# Fitting a minibinder to a UEV domain

How can a small protein cover a surface that mixes aromatic rings, exposed backbone and polar loops, while replacing the hydrogen bonds it takes from water? That is the problem posed by this site on a UEV domain-containing protein from Rotaria socialis. All structures and binding outcomes here come from computation, not experiment.

Target: MVKQSQNEIDQMVQRARPTNRDLVRRDITHGINLPISNLVLKLKEYYYNDGNSKELLCLDGTVACEYKGNRYYIPIEIWFQQDHPNVPPLAYVKPTSDMFVSTASRDVQPDGTIIIPYIKNWRHPNSDLQTLLKAIVNSTAIF

Starting binder: NEDEEEEGPYLVMAKFLKKDKNGKYETVGSVKIPAINKKEGKKLIAELKKIAKKNGLRPYIMLLKGEKQ

Predicted structure:
């Protein structure tokens, strides 16, 4: 199902003014067109740990995985940092009212932050959003 | 009115974490349990929380909505 026009995506990228506009635009387009993707591009305020904030591009929605003959939907947010793709995106599993997260581990964040080797080893040009989304789906399958 | 028996399927995914000698949490167990509806998913989550507490483990639990293929 077509979700957003390329013109809408281009306008948001232009407004966000990331350092690497063309690379970000292409990365977003390749990622949102994956069959597993049900993500919508938004422009939202991101709040950093130091109290500062910035309007960033954010992919919001679900990615699909399969388990024992059924398809399941993982709610996620993907935030594009100013210098993406030289730096990885910030990825989160979105909490729902029914999700219970209780952890203090550096590898698992209580706020739903996704910490996987693909993000830890992020290296442009070998790393991209399309492969990250596939890695996220594979990560939940390892449970 | 919308009831708690929202039709499924749902998947409960859980990790159980234990603090090692260095203070870092490690996954010591995990389960994936299908549920036919949301109400059953919530019951499973409650049971998994109890099991984790009894065994001194920190749970990380997700409830995912699904569709039959």
């Amino acid at each position: 199902m077509v979700k957003q026009s390329q013109n809408e995506i281009d306008q948001m990228v232009q407004r966000a003014r990331p350092t690497n506009r063309d690379l970000v635009r292409r990365d977003i387009t390749h990622g949102i067109n994956l069959p597993i993707s049900n993500l919508v591009l938004k422009l939202k305020e991101y709040y950093y740990n130091d109290g500062n904030s910035k309007e960033l591009l954010c992919l919001d929605g679900t990615v699909a995985c399969e388990y024992k003959g059924n398809r399941y939907y993982i709610p996620i947010e993907i935030w594009f940092q100013q210098d993406h793709p030289n730096v990885p995106p910030l990825a989160y599993v979105k909490p729902t009212s029914d999700m219970f997260v209780s952890t203090a581990s550096r590898d698992v964040q209580p706020d739903g932050t996704i910490i996987i080797p693909y993000i830890k080893n992020w290296r442009h040009p070998n790393s991209d959003l399309q492969t990250l989304l596939k890695a996220i789906v594979n990560s939940t399958a390892i449970f | 009115n919308e009831d708690e028996e929202e039709e499924g399927p749902y998947l409960v995914m859980a990790k159980f974490l234990k603090k090692d000698k260095n203070g870092k949490y490690e996954t010591v167990g995990s389960v994936k349990i299908p549920a036919i509806n949301k109400k059953e998913g919530k019951k499973l989550i409650a049971e998994l929380k109890k099991i984790a507490k009894k065994n001194g483990l920190r749970p990380y639990i997700m409830l995912l909505k699904g569709e039959k293929q």

Each mutant is made from, and compared with, the best design so far, called the reference. Mutations always belong to the binder.

## The strands facing the target's tyrosines

Problem: S30, in binder strand 2, has no steady contact, while L64, in strand 3, packs against target Y72 and I74. What happens to predicted binding with S30→Q + L64→H?

Solution: It likely goes down, and no reliable pose emerges. Polar histidine may suit this hydrophobic patch poorly, though Q30 could contribute.

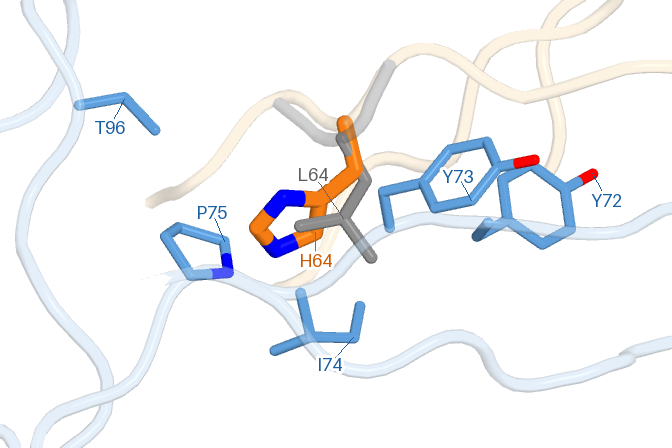
L64→H near target Y72 and I74, with old side chains gray, new ones orange and target residues blue. Each close-up shows one of several predicted models, with close polar atoms joined by dashes; some don't hold up in repeat predictions, and the text doesn't count them.

Problem: In strand 1, L11 rests on target Y67 and Y72, and L17 has no steady partner. What binding outcome is expected for L11→F + L17→N?

Solution: It is likely greatly impaired, with no dependable pose. Phenylalanine may crowd the tyrosines, or asparagine may destabilize the strand.

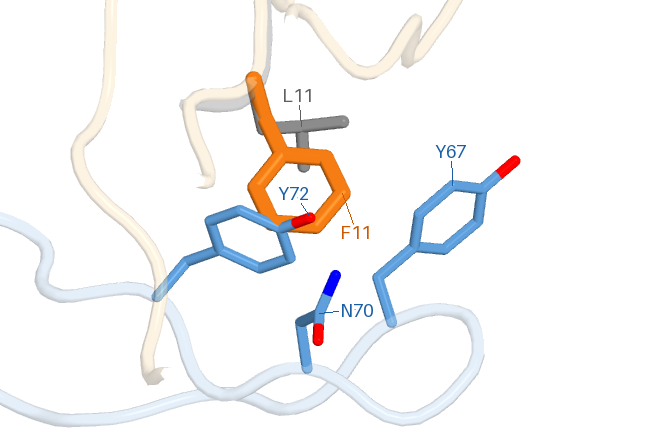
L11→F, overlaid on the earlier pose, beside target Y67, N70 and Y72.

## The target's loop and neighboring contacts

Problem: L17 lacks a steady contact, and R58, in strand 3, lies against target T103. Is L17→F + R58→E predicted to retain less affinity?

Solution: No, it likely holds more and becomes the reference. F17 reaches target Q109, E58 grazes S102, and binder Y60 gains target F143. The added ring may cover more surface, but neither mutation is tested alone.

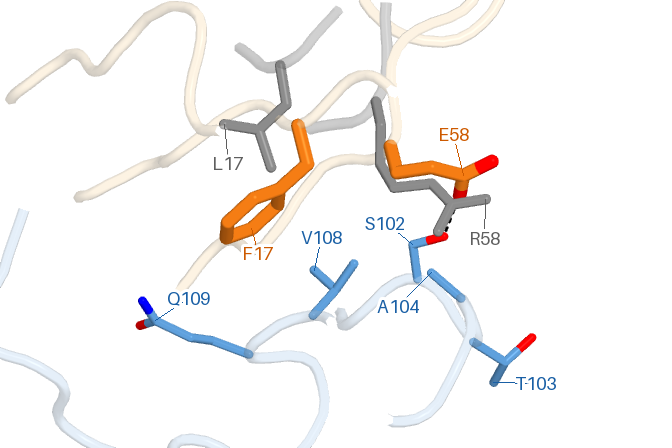
R58→E + L17→F near target S102, T103 and Q109.

Problem: V31, in strand 2, has no steady partner; Y60, in strand 3, touches target V101, G112 and F143. Could V31→K + Y60→M tighten the modelled hold?

Solution: No, a looser hold is predicted. K31 finds no partner and M60 keeps only F143, so lost packing may be responsible.

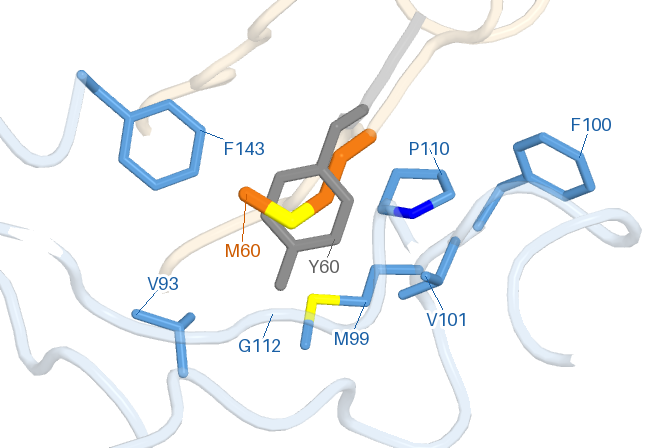
Y60→M near target V101, G112 and F143.

Problem: K32, in strand 2, packs on target Y67. P59, in strand 3, brushes target V101 and S102, and loop residue K68 brushes N70. Is K32→N + P59→V + K68→H expected to enhance, reduce or preserve affinity?

Solution: It is predicted to reduce it. N32 keeps its packing and adds a backbone hydrogen bond with Y67, H68 hydrogen-bonds to N70, and V59 skims S102 and T103. These contacts do not explain the decline.

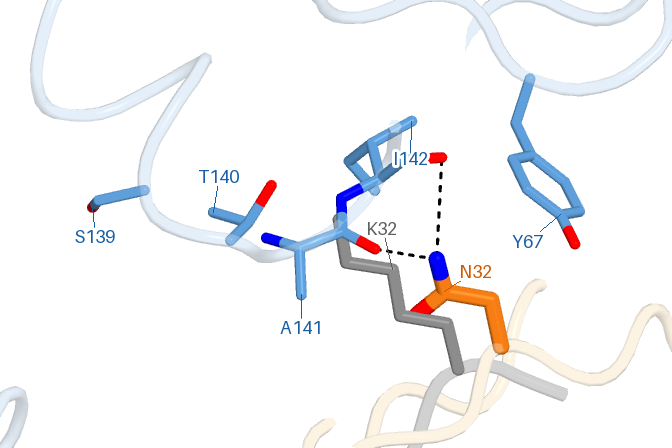
K32→N beside target Y67, S139 and T140.

## Across the binder's sheet

Problem: K15, in strand 1, packs on target F143 and hydrogen-bonds to the I142 backbone. P34, in strand 2, touches target Y67. Terminal Q69 hydrogen-bonds to target E66 and lies along G69, N70 and R71. What happens to predicted binding with K15→Y + P34→Y + Q69→T?

Solution: It likely drops sharply, leaving no reliable pose. Two bulky rings and a shorter terminal side chain may disturb several contacts at once.

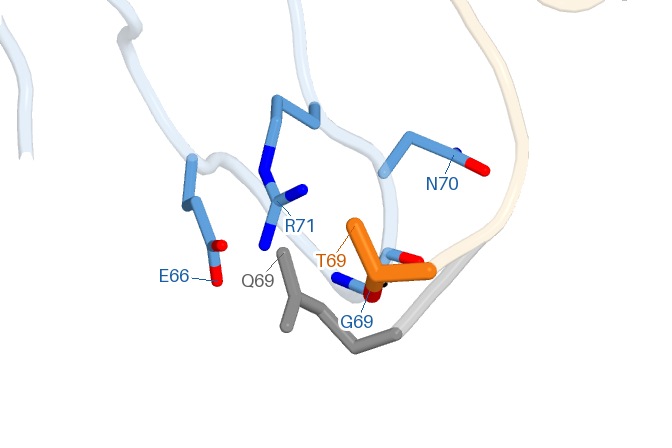
Q69→T near target E66, G69, N70 and R71.

Problem: L11 sits against target Y67 and Y72, while E58 grazes S102. What binding outcome is expected for L11→I + E58→R?

Solution: It is likely impaired. Both positions keep their partners, so the cause is unclear; side-chain shape or charge could matter.

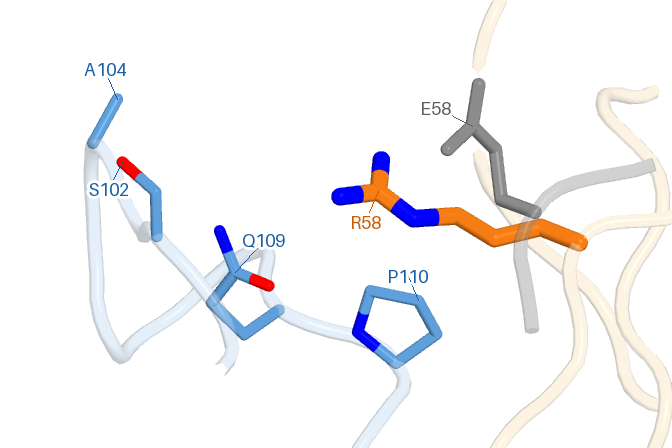
E58→R near target S102 and A104.

Problem: In strand 3, M62 nestles among target V93, M99 and F143, and K65 pairs backbone to backbone with Y73. Is M62→L + K65→E predicted to retain less affinity?

Solution: No, it likely holds more, and both mutations enter the reference. Both positions keep their contacts, while binder E67 gains packing on target R71 and loses a hydrogen bond to Y73. Less flexible leucine may fit the hydrophobic patch more cheaply, or the charge reversal may help.

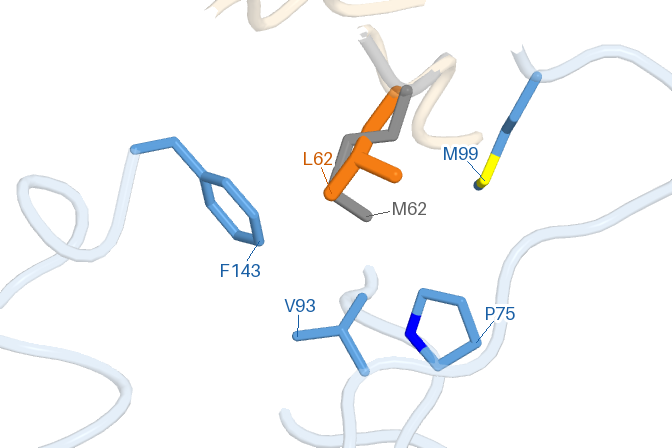
M62→L among target V93, M99 and F143.

Problem: Binder K32 and P34 both lean on target Y67. Could K32→A + P34→R tighten the modelled hold?

Solution: No, a much looser hold is predicted. A32 still touches Y67, but R34 only skims N70 and Y72, and binder L62 loses target V93. Covering the tyrosine less fully may unsettle the interface.

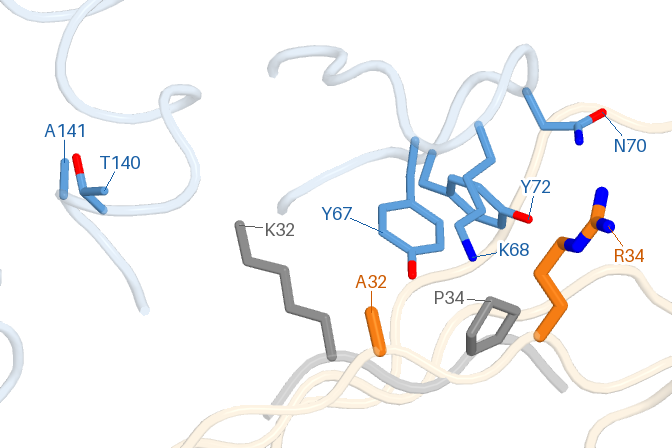
K32→A + P34→R near target Y67, N70 and Y72.

Problem: Y10, in strand 1, just reaches target Y72, and K32 packs on Y67. Is Y10→S + K32→P expected to enhance, reduce or preserve affinity?

Solution: It is predicted to reduce it greatly, with no trustworthy pose. Proline lacks a backbone NH and may disrupt strand 2; losing the tyrosine could also hurt.

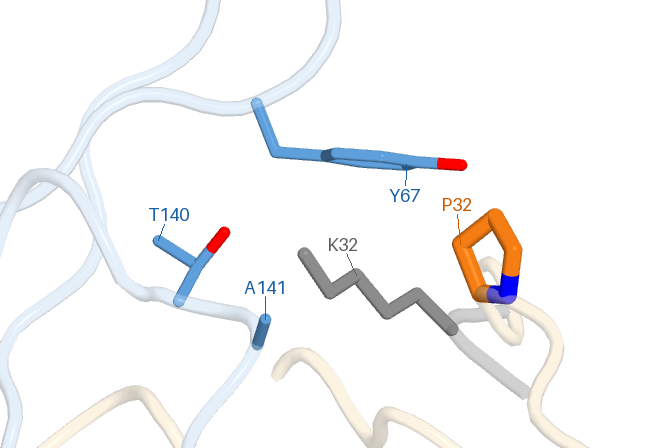
K32→P, overlaid on the earlier pose, near target Y67, T140 and A141.

## Strand 3 and its surroundings

Problem: Loop residue I36 has no steady partner, helix residue K49 packs on target F100, and Y60 touches V101 and F143. What happens to predicted binding with I36→K + K49→R + Y60→N?

Solution: It likely goes up, making this the reference. K36 stays unpartnered and R49 keeps F100. N60 retains both packing partners and hydrogen-bonds to target S105 and the S102 backbone. Its small amide plausibly suits this polar loop, although three mutations share the result.

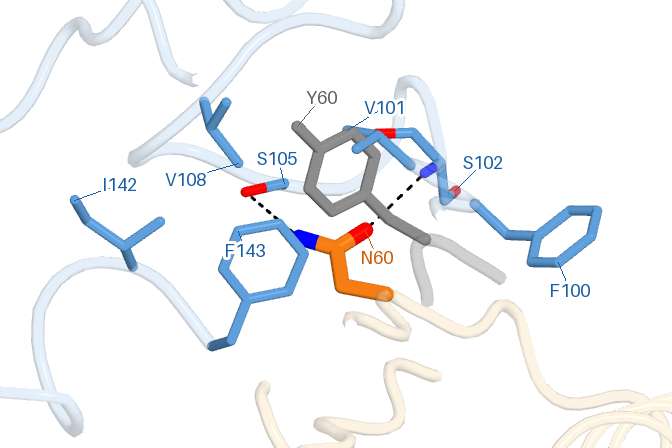
Y60→N near target V101, S102, S105 and F143.

Problem: N60 hydrogen-bonds to target S102 and S105. E67, in strand 3, pairs with the target R71 backbone and both bonds to and packs on Y73. What binding outcome is expected for N60→W + E67→N?

Solution: It is likely severely impaired. N67 preserves those contacts, whereas W60 packs on V101 and F143 without either hydrogen bond, making position 60 the likelier cause.

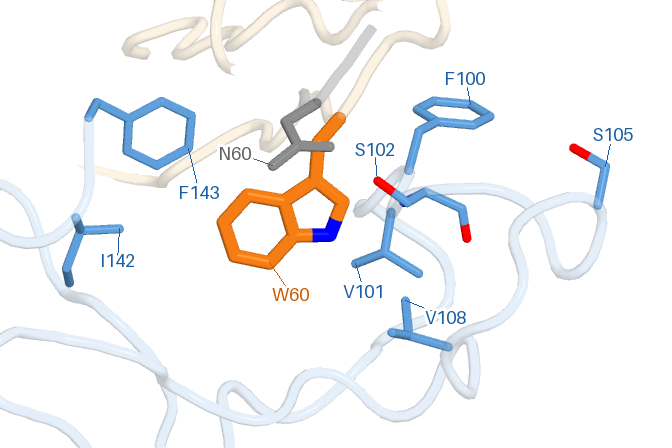
N60→W near target V101, S102, S105 and F143.

Problem: Helix residue K42 rests on target D98, and N60 bonds to the two target serines. Is K42→R + N60→F predicted to retain less affinity?

Solution: Yes, likely much less, even though R42 forms a salt bridge with D98. F60 touches V101, S105 and F143, but its ring cannot replace the amide's hydrogen bonds, which may explain the loss.

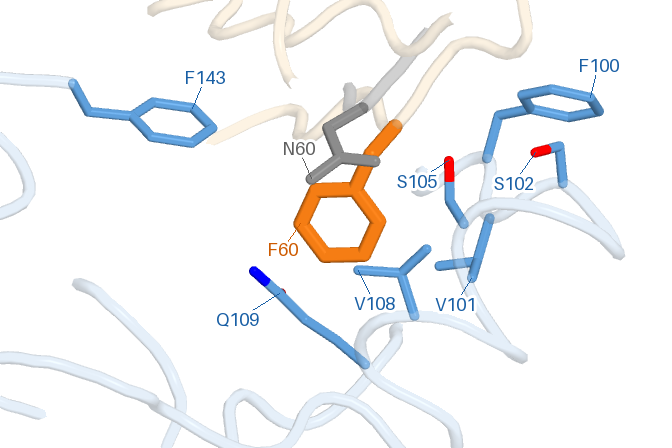
N60→F near target V101, S102, S105 and F143.

Problem: G66, in strand 3, lightly touches target R71, Y72 and Y73; binder Q69 lies along target G69, N70 and R71. Could G66→V + Q69→H tighten the modelled hold?

Solution: No, a far looser hold is predicted, without a reliable pose. Valine may crowd the paired strands, though H69 could contribute.

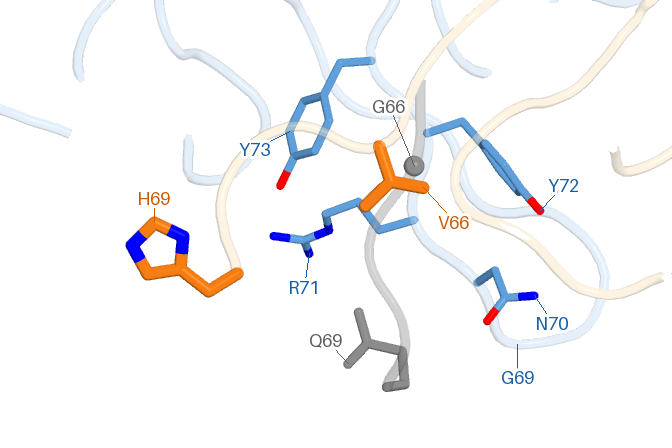
G66→V + Q69→H along target G69, N70, R71, Y72 and Y73.

Problem: K24, in strand 2, sits near the like-charged target R106, and N60 bonds to S102 and S105. Is K24→E + N60→Y expected to enhance, reduce or preserve affinity?

Solution: It is predicted to reduce it greatly. E24 removes the repulsion but finds no partner, and Y60 keeps only V101. As with tryptophan and phenylalanine, losing the amide's bonds seems costly.

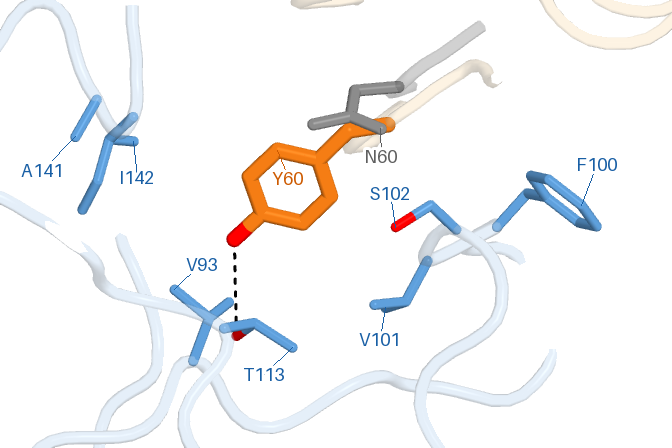
N60→Y near target F100, V101 and S102.

Problem: K15 forms a salt bridge with target D107, bonds to the T140 backbone and packs on F143. R49 touches target F100, and L62 touches M99 and F143. What happens to predicted binding with K15→I + R49→K + L62→F?

Solution: It likely falls steeply. I15 loses all steady contact, K49 only grazes F100, and F62 trades F143 for V93. Losing the lysine's charge and the packing around F143 may both matter.

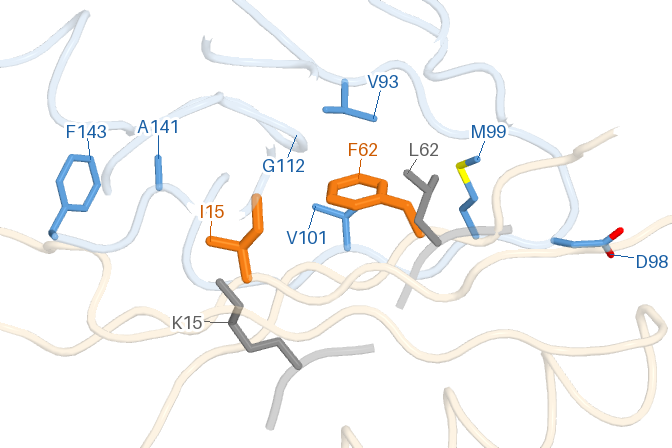
L62→F + K15→I near target V93, M99 and F143.

## What the target wants

The best design carries L17→F + I36→K + K49→R + R58→E + Y60→N + M62→L + K65→E. It is predicted to bind far better than the start, with a confidently modelled interface.

Final binder: NEDEEEEGPYLVMAKFFKKDKNGKYETVGSVKIPAKNKKEGKKLIAELRKIAKKNGLEPNILLLEGEKQ

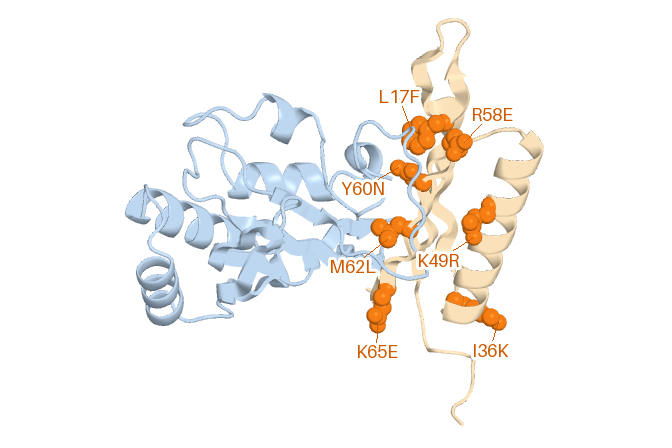
The final complex, with the target pale blue, the binder pale orange and changed side chains as orange spheres.

The predictions favor an intact strand 3, with binder I61, E65 and E67 pairing to the backbones of target F100, Y73 and R71. They favor leucines at 11, 62 and 64 against the hydrophobic patches, K32 and P34 over target Y67, and glycine at 66. Near target F143 and the serine loop, they favor side chains that both pack and hydrogen-bond: lysine at 15 and asparagine at 60, with F17 and E58 alongside.

They disfavor replacing N60 with an aromatic ring, adding bulk at 11 or 66, removing the charge at 15, and placing proline at 32. A new salt bridge or hydrogen bond does not ensure better predicted binding. Because every mutant combines mutations, each single-position preference remains an inference.